The target is an ASCH domain-containing protein from Dysgonomonas.

Target sequence: MKIIYNELLRPANDLLSSNIIRWFDWDKGQLKKKDDTGRYMIAEPCLLVRISLKTKENITTTVQDCEAIITMTLAFDPLSMGRTAANAPEEVRAQGLEPYDVISEVYKSYQGFTGNHFDPLTRISAGELTHPDLFVYEIKFKTEFEDSTADT

Starting minibinder sequence: SNIDERLYSLSQLEVIYVQEFLASAARAIKMMETETAESREKLKKLIVRKAPRLKARIAYARRHA

Co-folded model of the target and the binder:
């Protein structure tokens, strides 16, 4: 798992350096609970990653073929989205769609992304999630990889 | 020029990816020497899967260069 996360840092660092996102981290439940000051412990736009694993078969007694679902959660300040009404001025509508531009850049950065030990990521679902304070968008990718952690 | 620097950096990255591929394939081949017939067959499938990964890594790097 840590090896896959470290590889995911490479496209994430490009997204950070180009100012598309301000924060990249493991999903530790940062969107579920405010701190003592009433703030979520993130910098928006943020990209949070959760990896879930399903074993498919043993290749050897200590090497397994696995499927990973990589859940990428984007969170935005809704005040930065502006107005999206069709009758709003073009400049206002473009401002209100900026989160979807970020979503598109994240998708482009990870679709087909491949490491030495895992297959190209392929998106299997995407959609908005209901959140009381933030605009939250989830993208799920699937990959397959070999886990040889027990072969040490 | 910036283009020349990007092409050089991409070339170095592709060399690293090829080296990682070769090292990974070599480890799998060595495991086949000491494994059961069933495990060897699965290791062959793993090795076959590594080449498309290398190709995809290079294609991704070129798209995002």
């Amino acid at each position: 798992m840590k090896i896959i996360y470290n590889e995911l840092l490479r496209p994430a660092n490009d997204l950070l350096s180009s100012n598309i996102i301000r924060w990249f981290d493991w999903d530790k439940g940062q969107l579920k609970k405010k701190d003592d000051t009433g703030r979520y412990m993130i910098a928006e736009p943020c990209l949070l990653v959760r990896i879930s694993l399903k074993t498919k078969e043993n290749i050897t007694t200590t090497v397994q073929d696995c499927e990973a679902i990589i859940t990428m959660t984007l969170a935005f300040d809704p005040l930065s989205m502006g107005r999206t009404a069709a009758n709003a001025p073009e400049e206002v509508r473009a401002q209100g769609l900026e989160p979807y531009d970020v979503i598109s850049e994240v998708y482009k950065s990870y679709q087909g992304f491949t490491g030495n030990h895992f297959d190209p990521l392929t998106r299997i679902s995407a959609g908005e999630l209901t959140h009381p304070d933030l605009f939250v968008y989830e993208i799920k990718f699937k990959t397959e990889f070999e886990d040889s952690t027990a072969d040490t | 020029s910036n283009i020349d620097e990007r092409l050089y950096s991409l070339s170095q990255l592709e060399v690293i990816y090829v080296q990682e591929f070769l090292a990974s394939a070599a480890r799998a081949i060595k495991m086949m020497e000491t494994e059961t017939a069933e495990s060897r067959e699965k290791l062959k499938k793993l090795i076959v899967r590594k080449a498309p990964r290398l190709k995809a890594r290079i294609a991704y790097a070129r798209r995002h260069a």

All structures and binding outcomes here are computed predictions, not laboratory measurements.

Under the first candidate's mutations, V15P, Y17W, S24E and A56L, the predicted interface becomes far weaker. No reliable bound arrangement emerges. Of the replaced residues, only Ala56 has a steady contact, against the target's Thr114. Leucine might crowd that spot, or proline might distort the binder's first helix, but the effects cannot be separated.

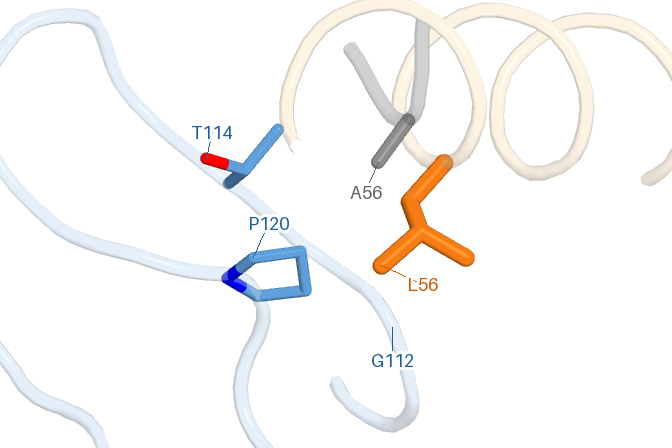
A56L near the target's Gly112, Thr114 and Pro120, with the old side chain gray, the new one orange and target residues blue. Only one of the repeated predictions is pictured each time, with dashes for its possible hydrogen bonds; the text counts only contacts that most of the models share.

The E20L variant is predicted to leave the binder far less able to bind. Glu20, in the first helix, hydrogen-bonds through its backbone to the target's Asn116, whereas the leucine version finds no convincing placement. Leucine has the same backbone, so that bond alone does not explain the loss; the site may prefer a polar side chain.

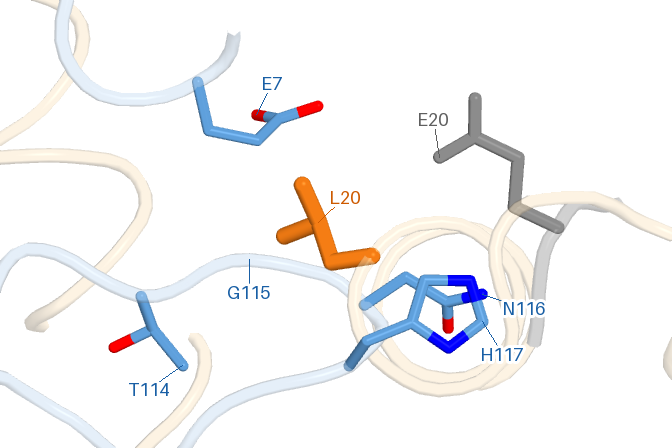
E20L laid onto the earlier design's pose, beside the target's Glu7 and Thr114 through His117.

Next come S39I, K42H, R57Q and R63T, all in the second helix, and computed affinity falls sharply. Originally, Ser39 and Lys42 hydrogen-bond to the target's backbone at Ile59 and Asn58, Lys42 pairs with its Glu57, and the binder's Arg57 lies along target residues Thr114 to Asn116. The mutant cannot be placed with confidence. Removing three positive charges may hurt against this acidic surface, though no single mutation can be blamed. The starting design remains the running best.

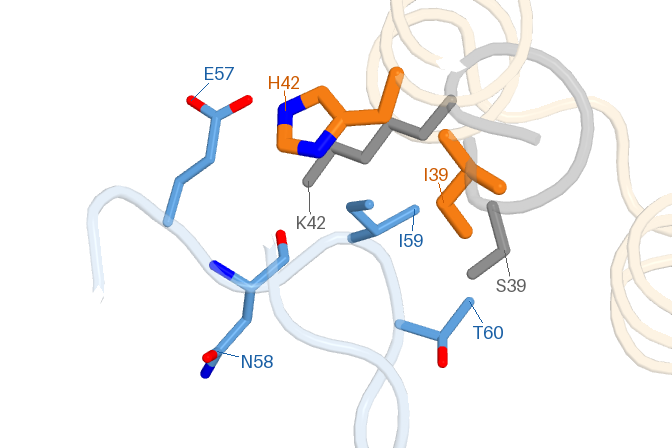
K42H and S39I with the target's Glu57, Asn58, Ile59 and Thr60.

Calculations indicate that S24D favors complex formation. Ser24, in the first helix, only grazes the target's Asn116 and His117. Aspartate rests against Asn116, and the binder's Arg53 gains a hydrogen bond to that residue's backbone. A closer fit to this loop seems to outweigh having the target's negative Glu146 nearby. S24D is carried forward.

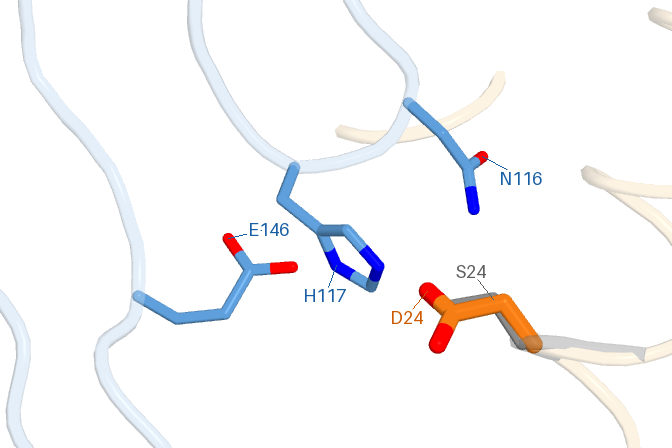
S24D with the target's Asn116, His117 and Glu146.

Checked in silico, R53K looks like a downgrade. From the second helix, Arg53 hydrogen-bonds to the target's backbone at Asn116 and His117 and forms salt bridges with its Asp119 and Glu146. Lysine pairs with Asp119 and Glu144 but makes neither backbone bond. Charge alone appears insufficient here, perhaps because arginine's broad, flat tip can serve several partners at once. Arginine stays.

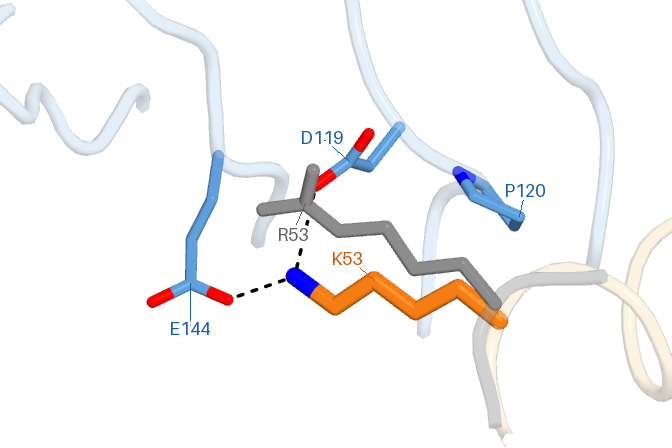
R53K with the target's Asp119, Pro120 and Glu144, the old binder laid onto the new pose.

With P52K, the binder is expected to hold the target more firmly. Neither residue makes lasting contact, and the binder's Arg49 even loses a salt bridge to the target's Glu146, so the contacts do not explain the gain. Proline lacks the backbone hydrogen that helices rely on, and replacing it may steady the second helix. P52K joins S24D in the running best.

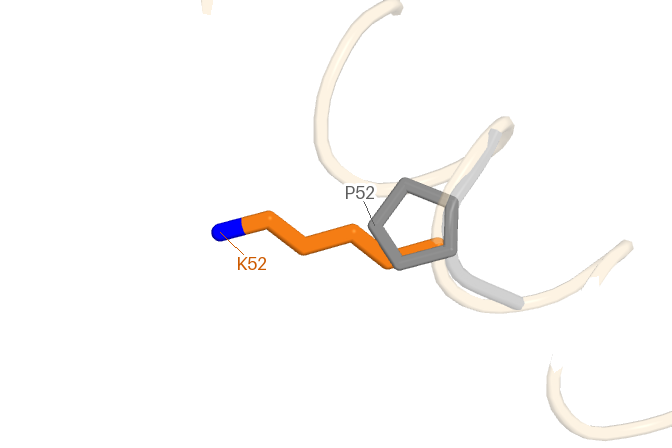
P52K, with no target residue close enough to draw.

Under A28L, the modelled interface becomes neither appreciably stronger nor weaker. This first-helix position does not engage the target with either side chain. The binder's Lys50 gains a hydrogen bond to the target's Asn116 backbone, without evident benefit, and the running best is unchanged.

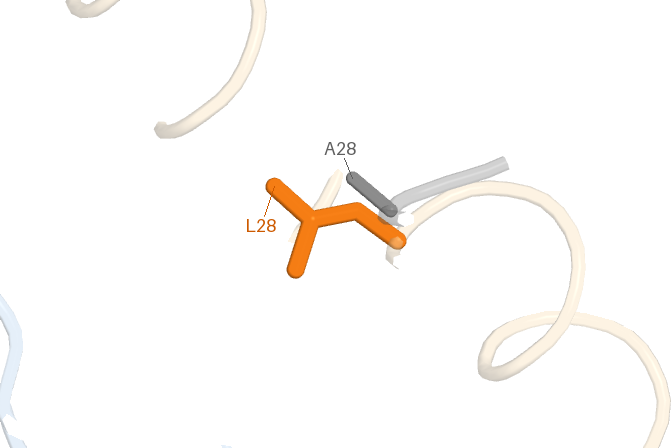
A28L, with no target residue within drawing range.

The Y17W variant is predicted to leave the binder about as able to bind as before. Neither aromatic ring, projecting from the first helix, settles on the target. Elsewhere, the same Lys50 bond appears while some packing on the target's Thr114 and Asn116 disappears, possibly an even trade. Tyrosine is retained.

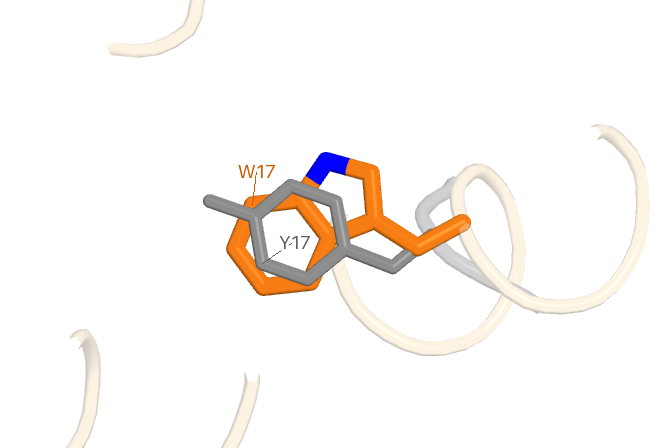
Y17W, with no target residue near enough to show.

When the binder is modified through Q12E, its computed affinity holds roughly steady. The mutation adds a negative charge to the first helix, where neither glutamine nor glutamate has a regular partner on the target. This candidate is set aside.

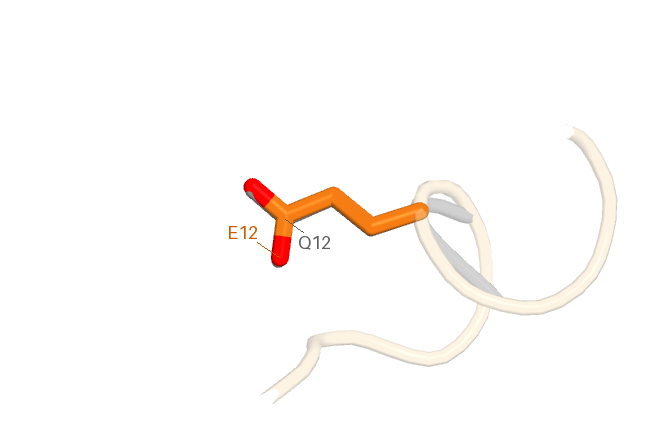
Q12E, with the target too distant to draw.

Calculations indicate that R53H strongly disfavors complex formation. Histidine still reaches the target's loop, hydrogen-bonding to Thr114 and to the backbone of Gly115 and Phe118, but arginine's salt bridges to Asp119 and Glu146 are gone. So is the pairing of the binder's Glu5 with the target's Arg10. Histidine is shorter and mostly uncharged, which may be why it costs more than lysine does. Arg53 is kept.

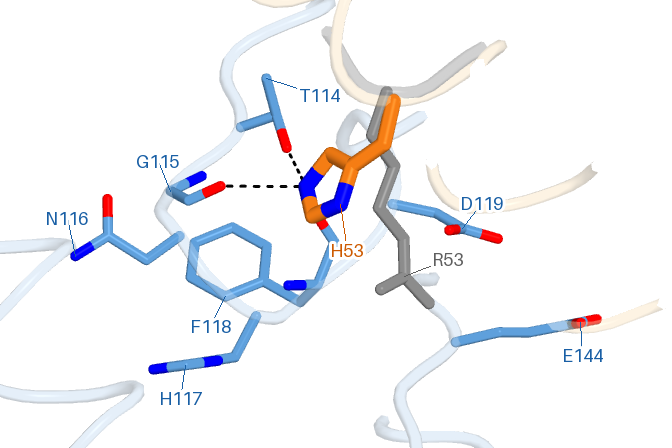
R53H with the target's Thr114 through Asp119 and Glu144.

Checked in silico, the combination of L10I, Q12E, A28L and K55P looks like an upgrade. None of these positions touches the target consistently, before or after. Elsewhere, the binder's Arg27 gains a salt bridge to the target's Asp151, its Met31 settles against that same aspartate, and its Arg49 leans on the target's Glu144. Some contacts lapse, including a hydrogen bond from the binder's Asp24 to the target's Asn116.

The mutations may shift how the helices sit, with proline perhaps bending the second. Q12E and A28L are each about neutral alone, but that does not establish which change matters in combination. All four enter the running best.

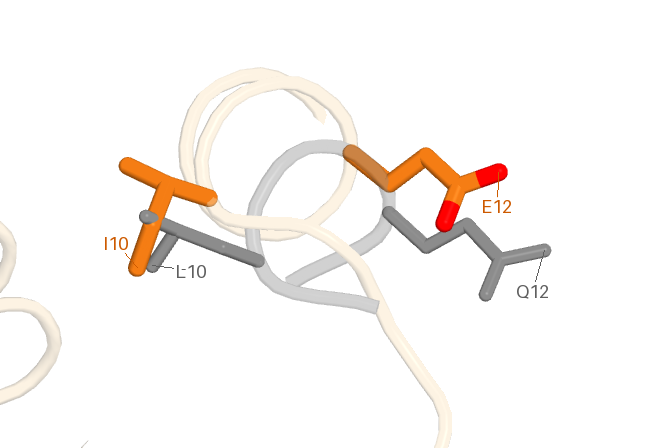
L10I and Q12E, with no target residue close enough to draw.

With Y60L, the binder is expected to hold the target far less firmly. Tyr60, late in the second helix, rests on the target's Phe113 and hydrogen-bonds to the backbone of its Ser109. Leucine preserves the Phe113 contact but has no hydroxyl for the bond, and the binder's His64 also loses its hold on the target's Lys108 backbone. Hydrophobic contact alone seems too little to secure this end, and tyrosine stays.

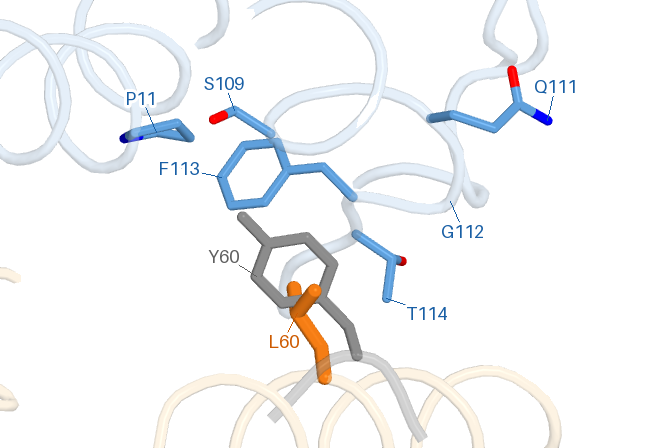
Y60L among target residues including Pro11, Ser109 and Phe113.

Under D24E, the predicted interface stays about as strong. The longer side chain lies against the target's His117 and no longer sits close to its Glu146. The binder's Glu20 regains its backbone bond to the target's Asn116, while its Leu46 loses touch with the target's Ile59. Either acid appears acceptable, and the running best keeps aspartate.

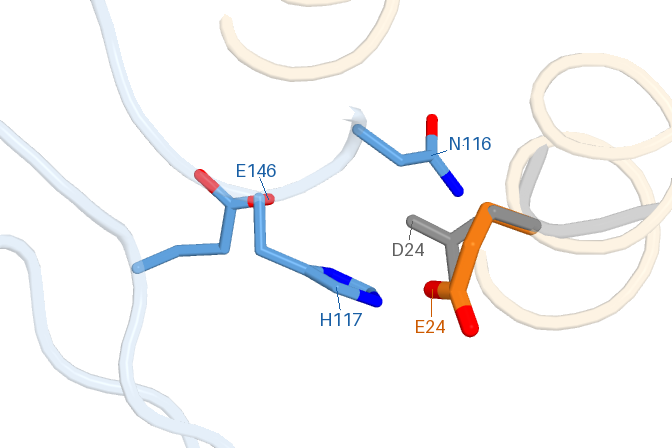
D24E with the target's Asn116, His117 and Glu146.

The E20T variant is computed to bind about as well as the running best. Glu20 now only brushes the target's Asn116, whereas threonine nestles against it, and the binder's Arg53 and Ala56 pick up contact with the target's Thr114. The extra contact brings no clear advantage, so the mutation is not kept.

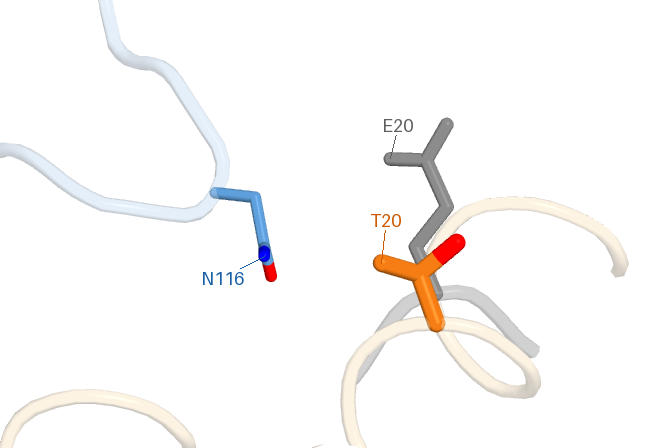
E20T beside the target's Asn116.

Modified through H64D, the binder falls in predicted affinity. His64, at the end of the second helix, hydrogen-bonds to the target's Lys108 backbone. Aspartate gives up that bond and puts a negative charge near the target's Asp14. The binder's Arg63 takes over the backbone contact, which suggests that repulsion accounts for part of the loss. Histidine remains.

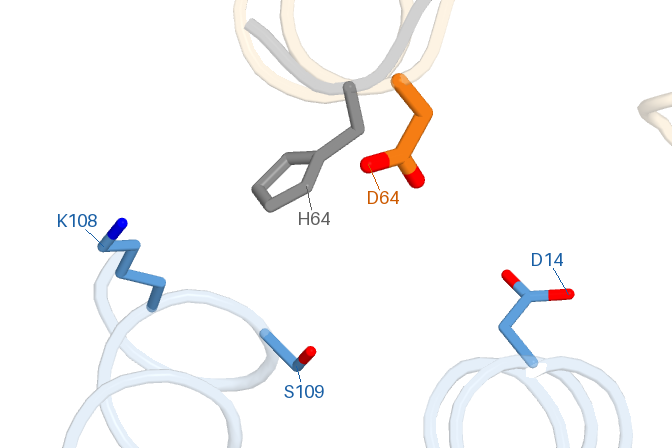
H64D with the target's Asp14, Lys108 and Ser109.

Calculations indicate that E20N disfavors complex formation. Like glutamate, asparagine only skims the target's Asn116, and the binder's Asp24 and Arg53 actually gain hydrogen bonds, so the contacts do not explain the decline. With threonine tolerated and asparagine not, polarity alone seems insufficient at this position. The mutation is dropped.

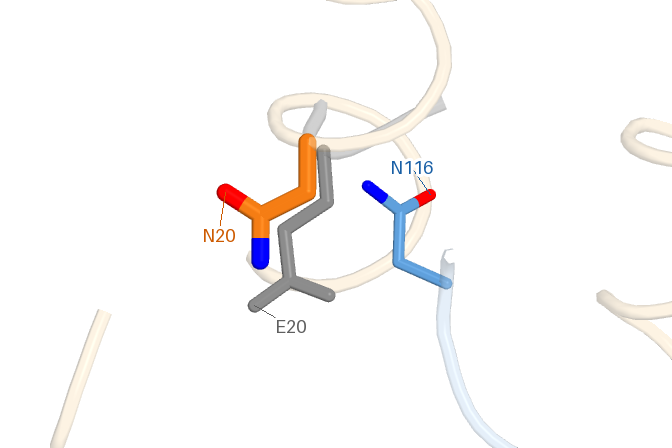
E20N beside the target's Asn116.

The best design overall carries L10I, Q12E, S24D, A28L, P52K and K55P. It is predicted to bind far better than the starting design, with a confidently modelled interface.

Final sequence: SNIDERLYSISELEVIYVQEFLADAARLIKMMETETAESREKLKKLIVRKAKRLPARIAYARRHA

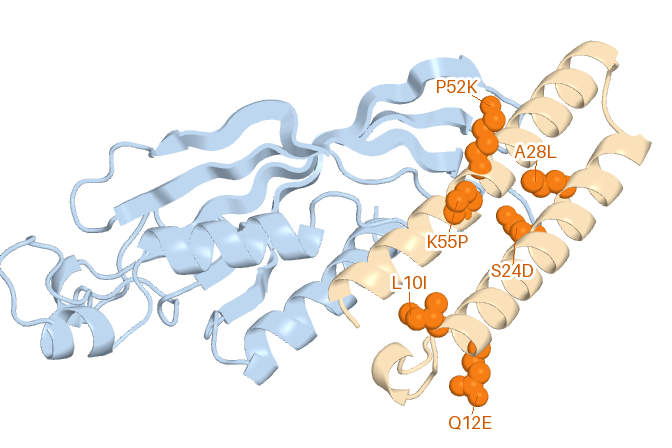
The whole final complex, with the target pale blue, the binder pale orange and side chains that differ from the start as orange spheres.

The predictions favor a binder whose second helix offers long, positive side chains to the target's acidic residues. Lys42 pairs with the target's Glu57, Arg49 with its Asp65, Glu144 and Glu146, and Lys50 with its Glu146. Binder position 53 does best with arginine, which combines salt bridges with hydrogen bonds to the target's backbone. Farther along, Tyr60 supplies both a ring for the target's Phe113 and a bond to its backbone, and His64 adds another such bond. The binder's Met31, Leu43 and Leu46 provide hydrophobic packing around the target's Val63 and Ile59, though they are never varied.

In supporting roles, the predictions favor an acidic residue at binder position 24, glutamate or threonine at 20, and lysine over proline at 52. They disfavor lysine or histidine at 53, leucine at 60, leucine or asparagine at 20, and aspartate at 64, where it faces the target's Asp14.